# Side-chain chemistry of a minibinder against a ChrR-like cupin

An exposed stretch of protein backbone poses a particular chemical problem: its amides and carbonyls are already satisfied by water, so a partner must replace those hydrogen bonds while accommodating the polar and nonpolar side chains around them. The site considered here, a mixture of strands and loops on a ChrR-like cupin domain-containing protein from Burkholderiaceae, presents this problem to a 73-residue minibinder.

Target sequence: MRSNLIERTWTNLDAAPLASSAVMHLTDPTEAQWVGIVDLAASASYTLEAGHRHDLYVLQGHVEINGQTLEADDFLIRSDASVINAGENGARLLLYREATNSRGDSLVRRASERVWRAGVNPRMHVVPLAGGAQHVSLVAWQPGAHTGDHTHPRGEEIFVLSGELRDAENRYPAGTWLRLHPGARHAPFADTPTTILLRHGHLSDQHA

Starting binder sequence: MRRRLRIIVERRHPDGRRIPRRLSERAFAAFLAAIRAGRYPFGDPDPAIYLVRIIDERGRENRFYLTILEDSR

Co-folded model of the target and the binder:
């Protein structure tokens, strides 16, 4: 059994406003493919360091970055150094970071501009957010949707944005983060309308 | 009868030392409240990275790290 190939963290510990900003590191803080929840207090800032690709998904509130406002459910990729400024009510962000030699890359995908496409079966629909060496998408699951048992050759990460994803052993309500390392098997399904953020193609055979 | 969770919070030092504390559910709620209030938990003198491990009766673990961001406006 390869149970240690699937990492799981439930991130919704408390929705109460923050007096101070905090980071919940979902991976080890030194992880090459780092993931965290950044909770920014009202009008607080957060620095995206040079030399890294950052993928930013706004979970709550709004932020200003690179002259743009991002609202809840907006998505951005940046490869340059940047400062994120939270709005007057703070913000909660899902942040992905990895080292990169790229410079000047930027991409914005706004929630207001989404077009849902057919997924792998009639009960699933997708919105591509990013492609290339790794893929990022939103996946909507209608009740009764399932994918069957399968593996992920280059790993997979899932954040449950709404609803609840399940498998035979566990329930993954909104706010759950999963990382499936290469070789992990799962057979997810949904009994209620569920939306996830999916990243794949980014993990090597190394995992920790 | 309520399900019992094992809750371990470890202060992480840059040199790799780990100082684990087993917390009751009440003590863990107080730990989280301190983090949210921007206060250093356990009377610690400075900010740190805390590893949180929550282990259910089946041995399944939910784990993550917490850092308080100082003066991040």

All structures and effects on binding described here are calculated, and none is measured. Each round mutates the incumbent, the best design so far, and is judged against it.

In the starting model, binder strand 3 and the following loop run alongside the target, with Y65, T67 and L69 forming backbone hydrogen bonds to target H25, V23 and S21, respectively. Binder F64 and L66 rest on target M24, while R36, in helix 1, meets the target loop around L18.

## Strand 3 and the binder loops

Round 1 tests T67R, and predicted binding is much weaker. The incumbent's threonine pairs with the backbone of target V23 and also hydrogen-bonds to target H25. With arginine, the binder cannot be placed reliably on the target. A long, charged side chain may fit poorly where the two strands lie close together.

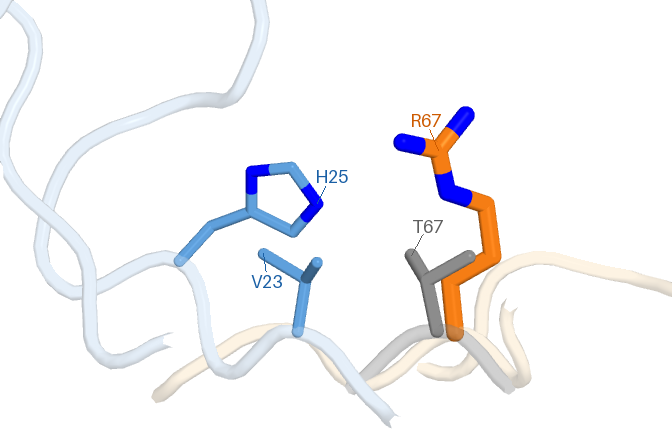
T67R beside target V23 and H25, with the old side chain in gray, the new one in orange and target residues in blue. In every panel, a dashed line is a polar contact in that particular model; a bond that most other predictions lack is treated as absent in the text.

In round 2, T67P is strongly disfavored by the calculation. No dependable binding geometry emerges. Proline lacks an amide hydrogen and restricts the backbone, so it probably disrupts the pairing with target V23, and it has no polar side chain to offer target H25.

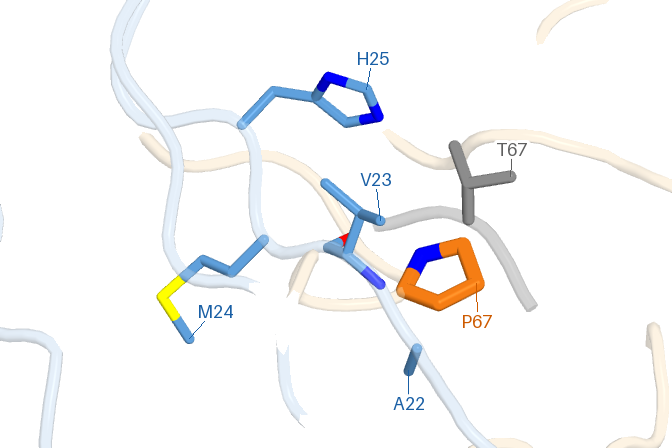
T67P, laid onto the earlier design's pose, with target A22, V23, M24 and H25.

Round 3 introduces E57D in a binder loop, and the modelled interaction gets stronger. Neither glutamate nor aspartate keeps a steady contact with the target, so the contacts do not explain the gain. Shortening the side chain while keeping its charge might suit the loop's own conformation. E57D is carried forward.

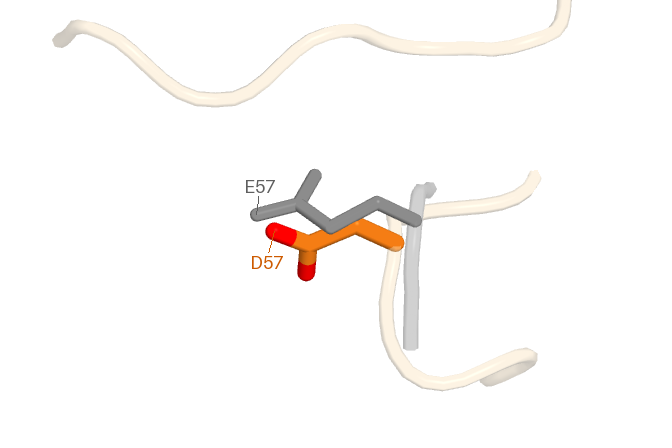
E57D, with no target residue near enough to be drawn.

Round 4 combines N62S with T67R, a pair expected to reduce affinity sharply. In the incumbent, N62 of strand 3 only grazes target R8, whereas T67 bonds to target V23 and H25. The variant has no trustworthy docked arrangement. Because T67R alone had the same effect, the result says little about serine at position 62.

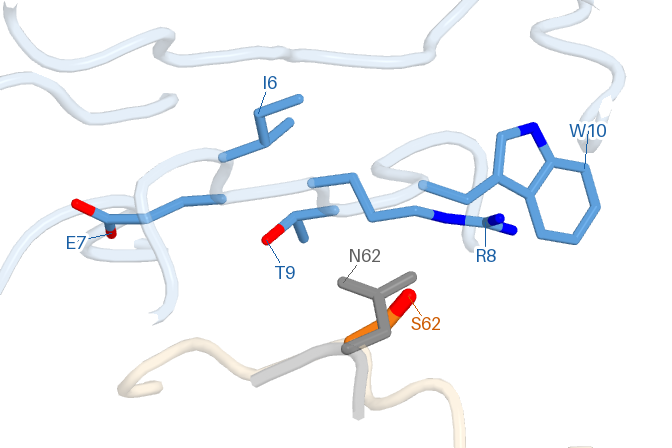
N62S near the target segment from I6 to W10.

With I49R and Y65F in round 5, predicted binding is far weaker. The binder's loop residue I49 has no persistent target contact in this incumbent, while Y65 lies against target H25, T27, D28 and P29. The mutated binder's placement is uncertain. Either the added charge or the loss of the tyrosine hydroxyl could be responsible.

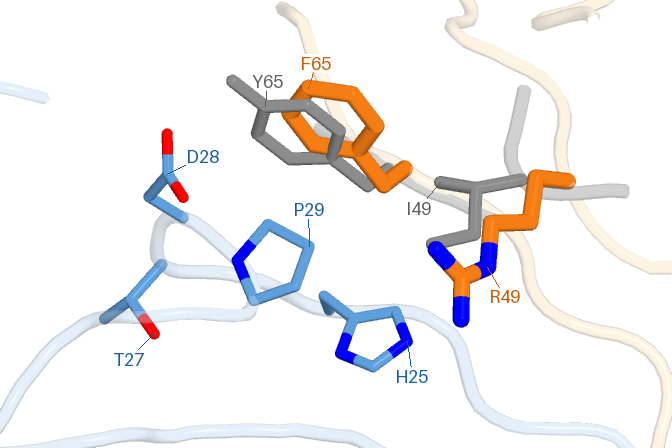
Y65F and I49R with target H25, T27, D28 and P29.

Round 6 pairs D46E with Y65W and is favored by the calculation. Binder position 46, in a loop, makes no lasting target contact before or after. W65 keeps the backbone bond to target H25 and the tyrosine's packing partners, and in this model it also reaches target L26. Elsewhere, binder R36 gains packing against target A16 and a backbone bond to target S20, while binder R60 loses its bond to the backbone of target E169.

The broader indole ring plausibly covers the target loop better, although the two mutations are not tested separately. Both enter the incumbent.

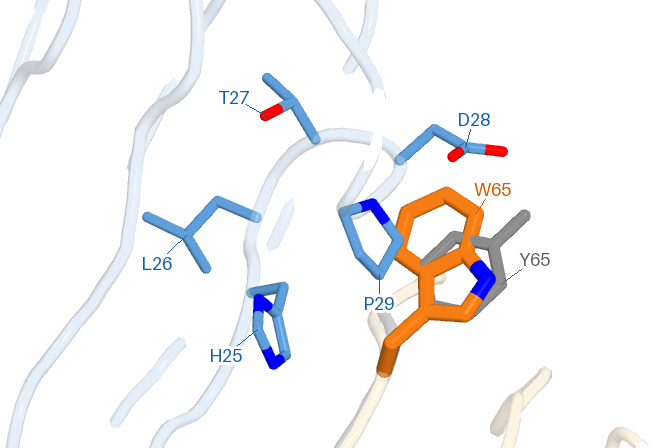
Y65W against target H25, L26, T27, D28 and P29.

## Helix 1 and the strand pairing

In round 7, R36V and N62V make the modelled interaction much weaker. Valine at 36 still touches target L18 and pairs with target A19, but the salt bridge to target D39, the packing against target A16 and the backbone bond to target S20 disappear. Valine at 62 stays against target T9 without asparagine's hydrogen bond to the backbone of target W10. Binder F64 also loses contact with target L13. Removing polar interactions at both positions is a likely cause, with the share of each unknown.

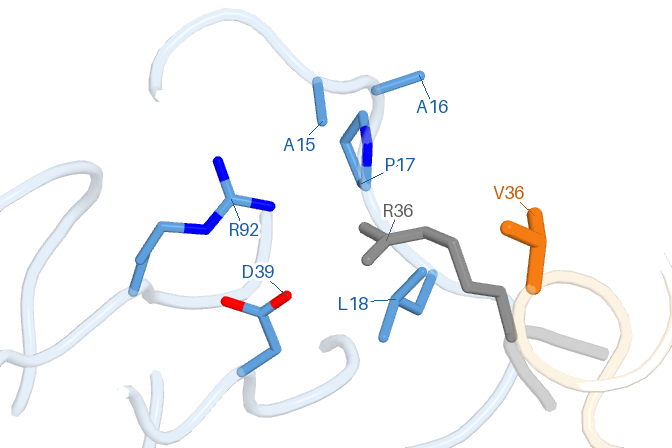
R36V among target A15, A16, P17, L18, D39 and R92.

Round 8 makes the single mutation T67N, which is expected to enhance affinity. Asparagine preserves both the backbone pairing with target V23 and the hydrogen bond to target H25. Its compact amide may meet the histidine with better geometry, though the unchanged partners leave this unresolved. Binder R36 also loses its contact with target A16 and its proximity to the like-charged target R92. T67N is retained.

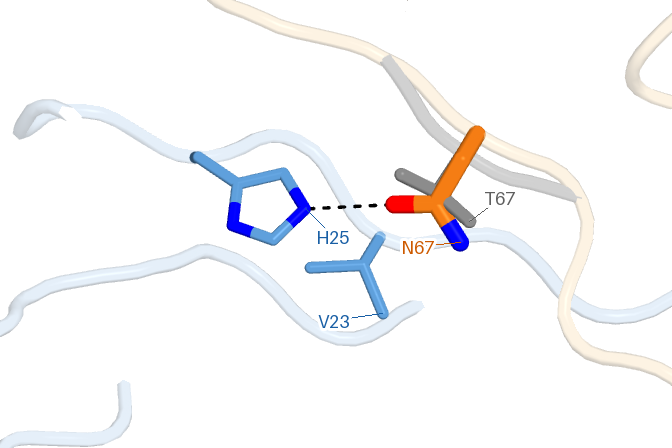
T67N next to target V23 and H25.

## Loop and helix contacts around the strand

L69F, in round 9, is heavily disfavored by the calculation. Leucine, in the loop after strand 3, sits among target S21, A22, V23 and Y46. Phenylalanine keeps these neighbors and the backbone bond to target S21, and extends to target V38 and L40. Meanwhile, binder N62 loses its packing against target W10, and binder R36 again lies near target R92. The local contacts do not account for so large a loss, but fitting the ring may strain the rest of the interface.

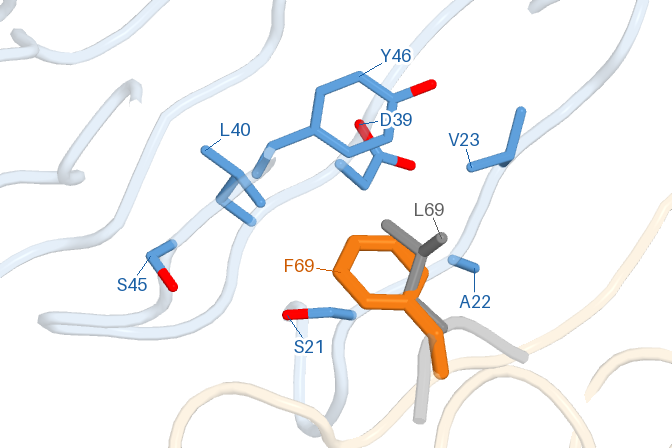
L69F with target S21, A22, V23, L40 and Y46 among its neighbors.

Round 10 tests R12L in a binder loop, and predicted binding is essentially unchanged. Arginine only brushes target P29 and T30, and leucine makes no consistent contact. Binder R60 and S72 gain hydrogen bonds to the backbones of target E169 and S21, respectively, while binder I49 leaves target P29. Position 12 appears peripheral, and the incumbent keeps its arginine.

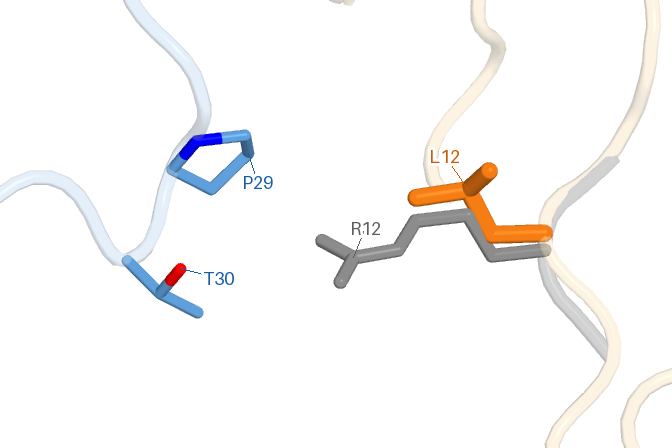
R12L near target P29 and T30.

Round 11 brings L32A and I49T together, and the modelled interaction gets far weaker. In the incumbent, L32 of helix 1 rests against target L13, and I49 against target P29. Neither smaller replacement maintains its contact, and binder R36 loses its backbone bond to target S20. Hydrophobic bulk thus seems useful at one or both positions, whether for covering the target or for supporting the binder's fold.

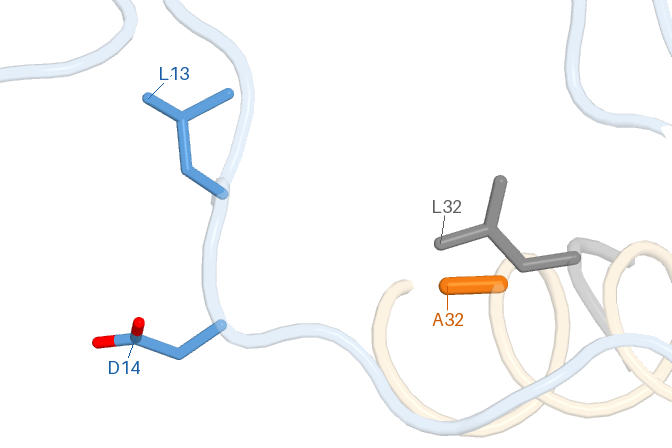
L32A beside target L13 and D14.

## The acidic partners and the target loop around S20

The round 12 mutations, R36V and R63N, are expected to reduce affinity greatly. Each arginine forms a salt bridge in the incumbent, R36 with target D39 and R63, on strand 3, with target E7. Without them, the calculation finds no convincing bound arrangement. Loss of charge complementarity is a reasonable inference, since neither replacement can form an ion pair.

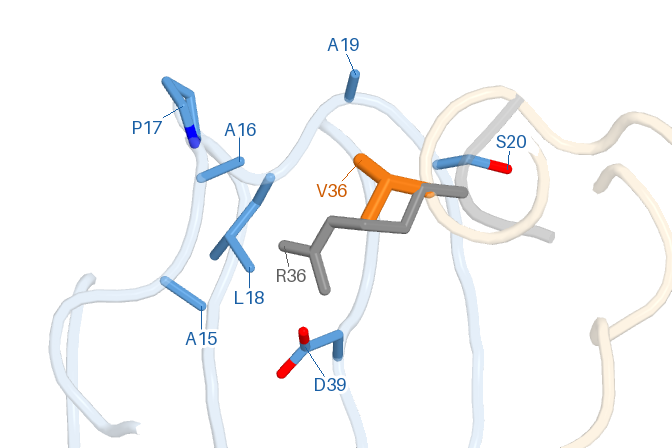
R36V with the target loop from A15 to S20 and target D39.

In round 13, R36K and I68V give weaker predicted binding. Lysine keeps the backbone bonds to target A19 and S20 and lies along target D14, A16 and L18. It hydrogen-bonds to the backbone of target D14, but the salt bridge to target D39 is absent. Binder position 68 only skims target S20, S21 and A22 with either side chain. This suggests that arginine's reach and broad guanidinium group matter beyond its charge, although I68V may contribute.

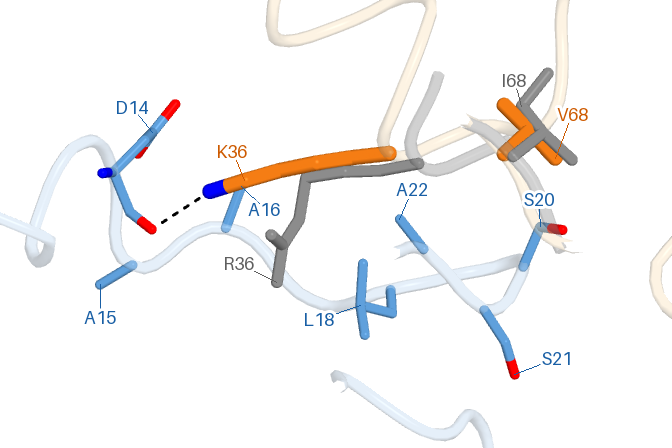
R36K and I68V with target D14, A15, A16, L18, S20, S21 and A22.

Round 14 places I35F in helix 1, and the calculation disfavors it. Isoleucine makes marginal contact with target S20 and A22, whereas phenylalanine finds no stable partner on the target. The neighboring binder R36 loses its backbone bond to target S20, so the larger ring may shift the helix against the target loop.

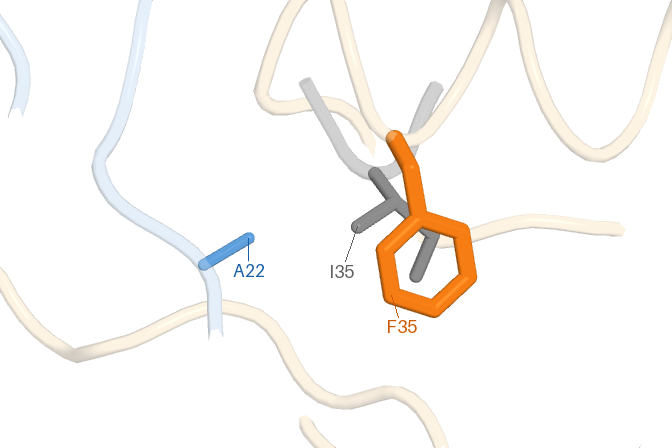
I35F near target A22.

## Along the length of strand 3

Round 15 applies R63Q and I68T, and the modelled interaction becomes much weaker. The incumbent's R63 pairs with target E7 and has a backbone hydrogen bond to target T9, while I68 lies at the fringe of the interface. The variant cannot be positioned with confidence. Neutral glutamine gives up the ion pair, as asparagine does in round 12, but each loss of R63 comes with a second mutation, and threonine could disturb the binder's own packing.

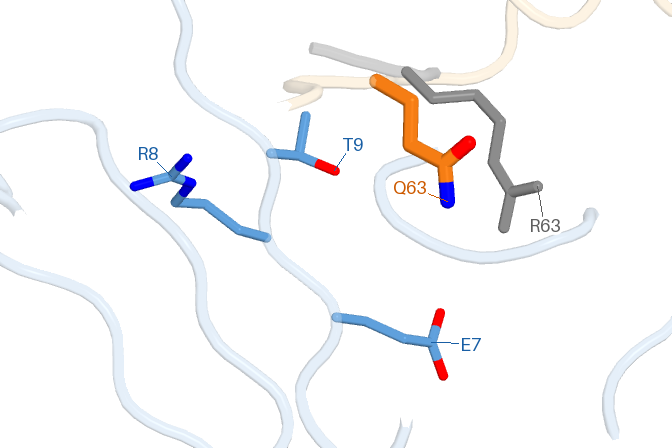
R63Q beside target E7, R8 and T9.

For N67Y in round 16, predicted binding is far weaker. Asparagine's bonds to target V23 and H25 give way to a complex too uncertain to interpret. Tyrosine can form hydrogen bonds, but its hydroxyl sits at the far end of a bulky ring. Together with the arginine result, this suggests that the position has room only for a short side chain.

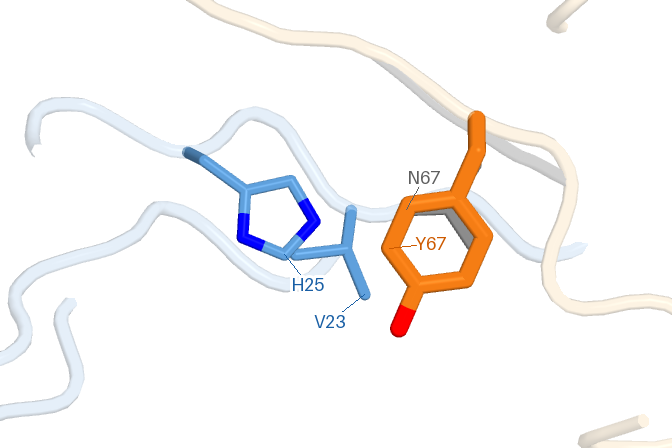
N67Y with target V23 and H25.

Round 17 joins W65Y and L69P, and the pair is expected to reduce affinity. Tyrosine touches the same target residues as the incumbent's tryptophan and adds a hydrogen bond to target D28. Proline keeps leucine's packing partners but loses the backbone bond to target S21, consistent with its missing amide hydrogen. That lost bond, the smaller ring at 65, or both may outweigh the new polar contact.

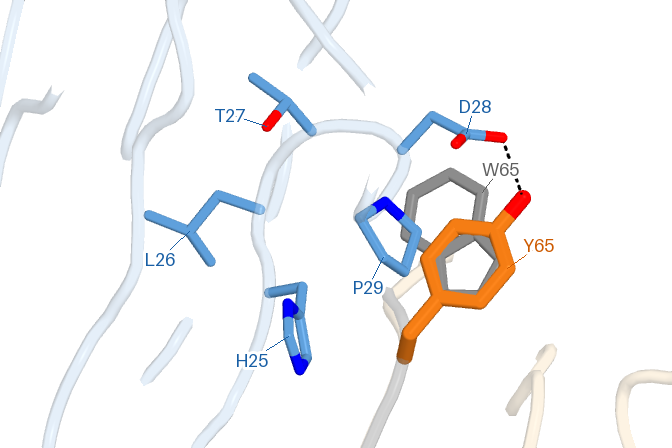
W65Y against target H25, L26, T27, D28 and P29.

## The whole interface

The best design overall is the incumbent from round 8, carrying D46E, E57D, Y65W and T67N. Its predicted binding is much stronger than that of the starting design, and its interface is modelled with confidence.

Final binder sequence: MRRRLRIIVERRHPDGRRIPRRLSERAFAAFLAAIRAGRYPFGDPEPAIYLVRIIDDRGRENRFWLNILEDSR

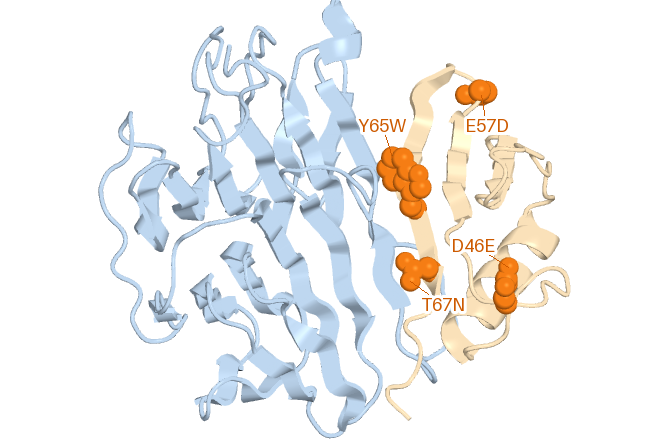
The final complex, with the target in pale blue, the binder in pale orange and side chains that differ from the start as orange spheres.

The predictions favor a binder whose backbone at positions 65, 67 and 69 pairs with target H25, V23 and S21. The clearest side-chain preference is for a compact polar residue at 67, with asparagine ahead of threonine. Leucine is preferred to phenylalanine at 69, even though the ring touches more of the target. Tryptophan appears to suit position 65, over target H25 to P29, though it is only tested alongside other mutations. Binder F64 and L66 supply nonpolar cover for target M24 and are never varied.

Around this strand, paired mutations suggest keeping arginines at 36 and 63 for target D39 and E7, asparagine at 62 for the backbone of target W10, and sizeable aliphatic residues at 32 and 49 for target L13 and P29. Away from the interface, aspartate is favored over glutamate at 57. The calculations argue against proline or long side chains at 67, phenylalanine at 35 or 69, and combinations that remove the salt bridges or shrink the flanking hydrophobic contacts.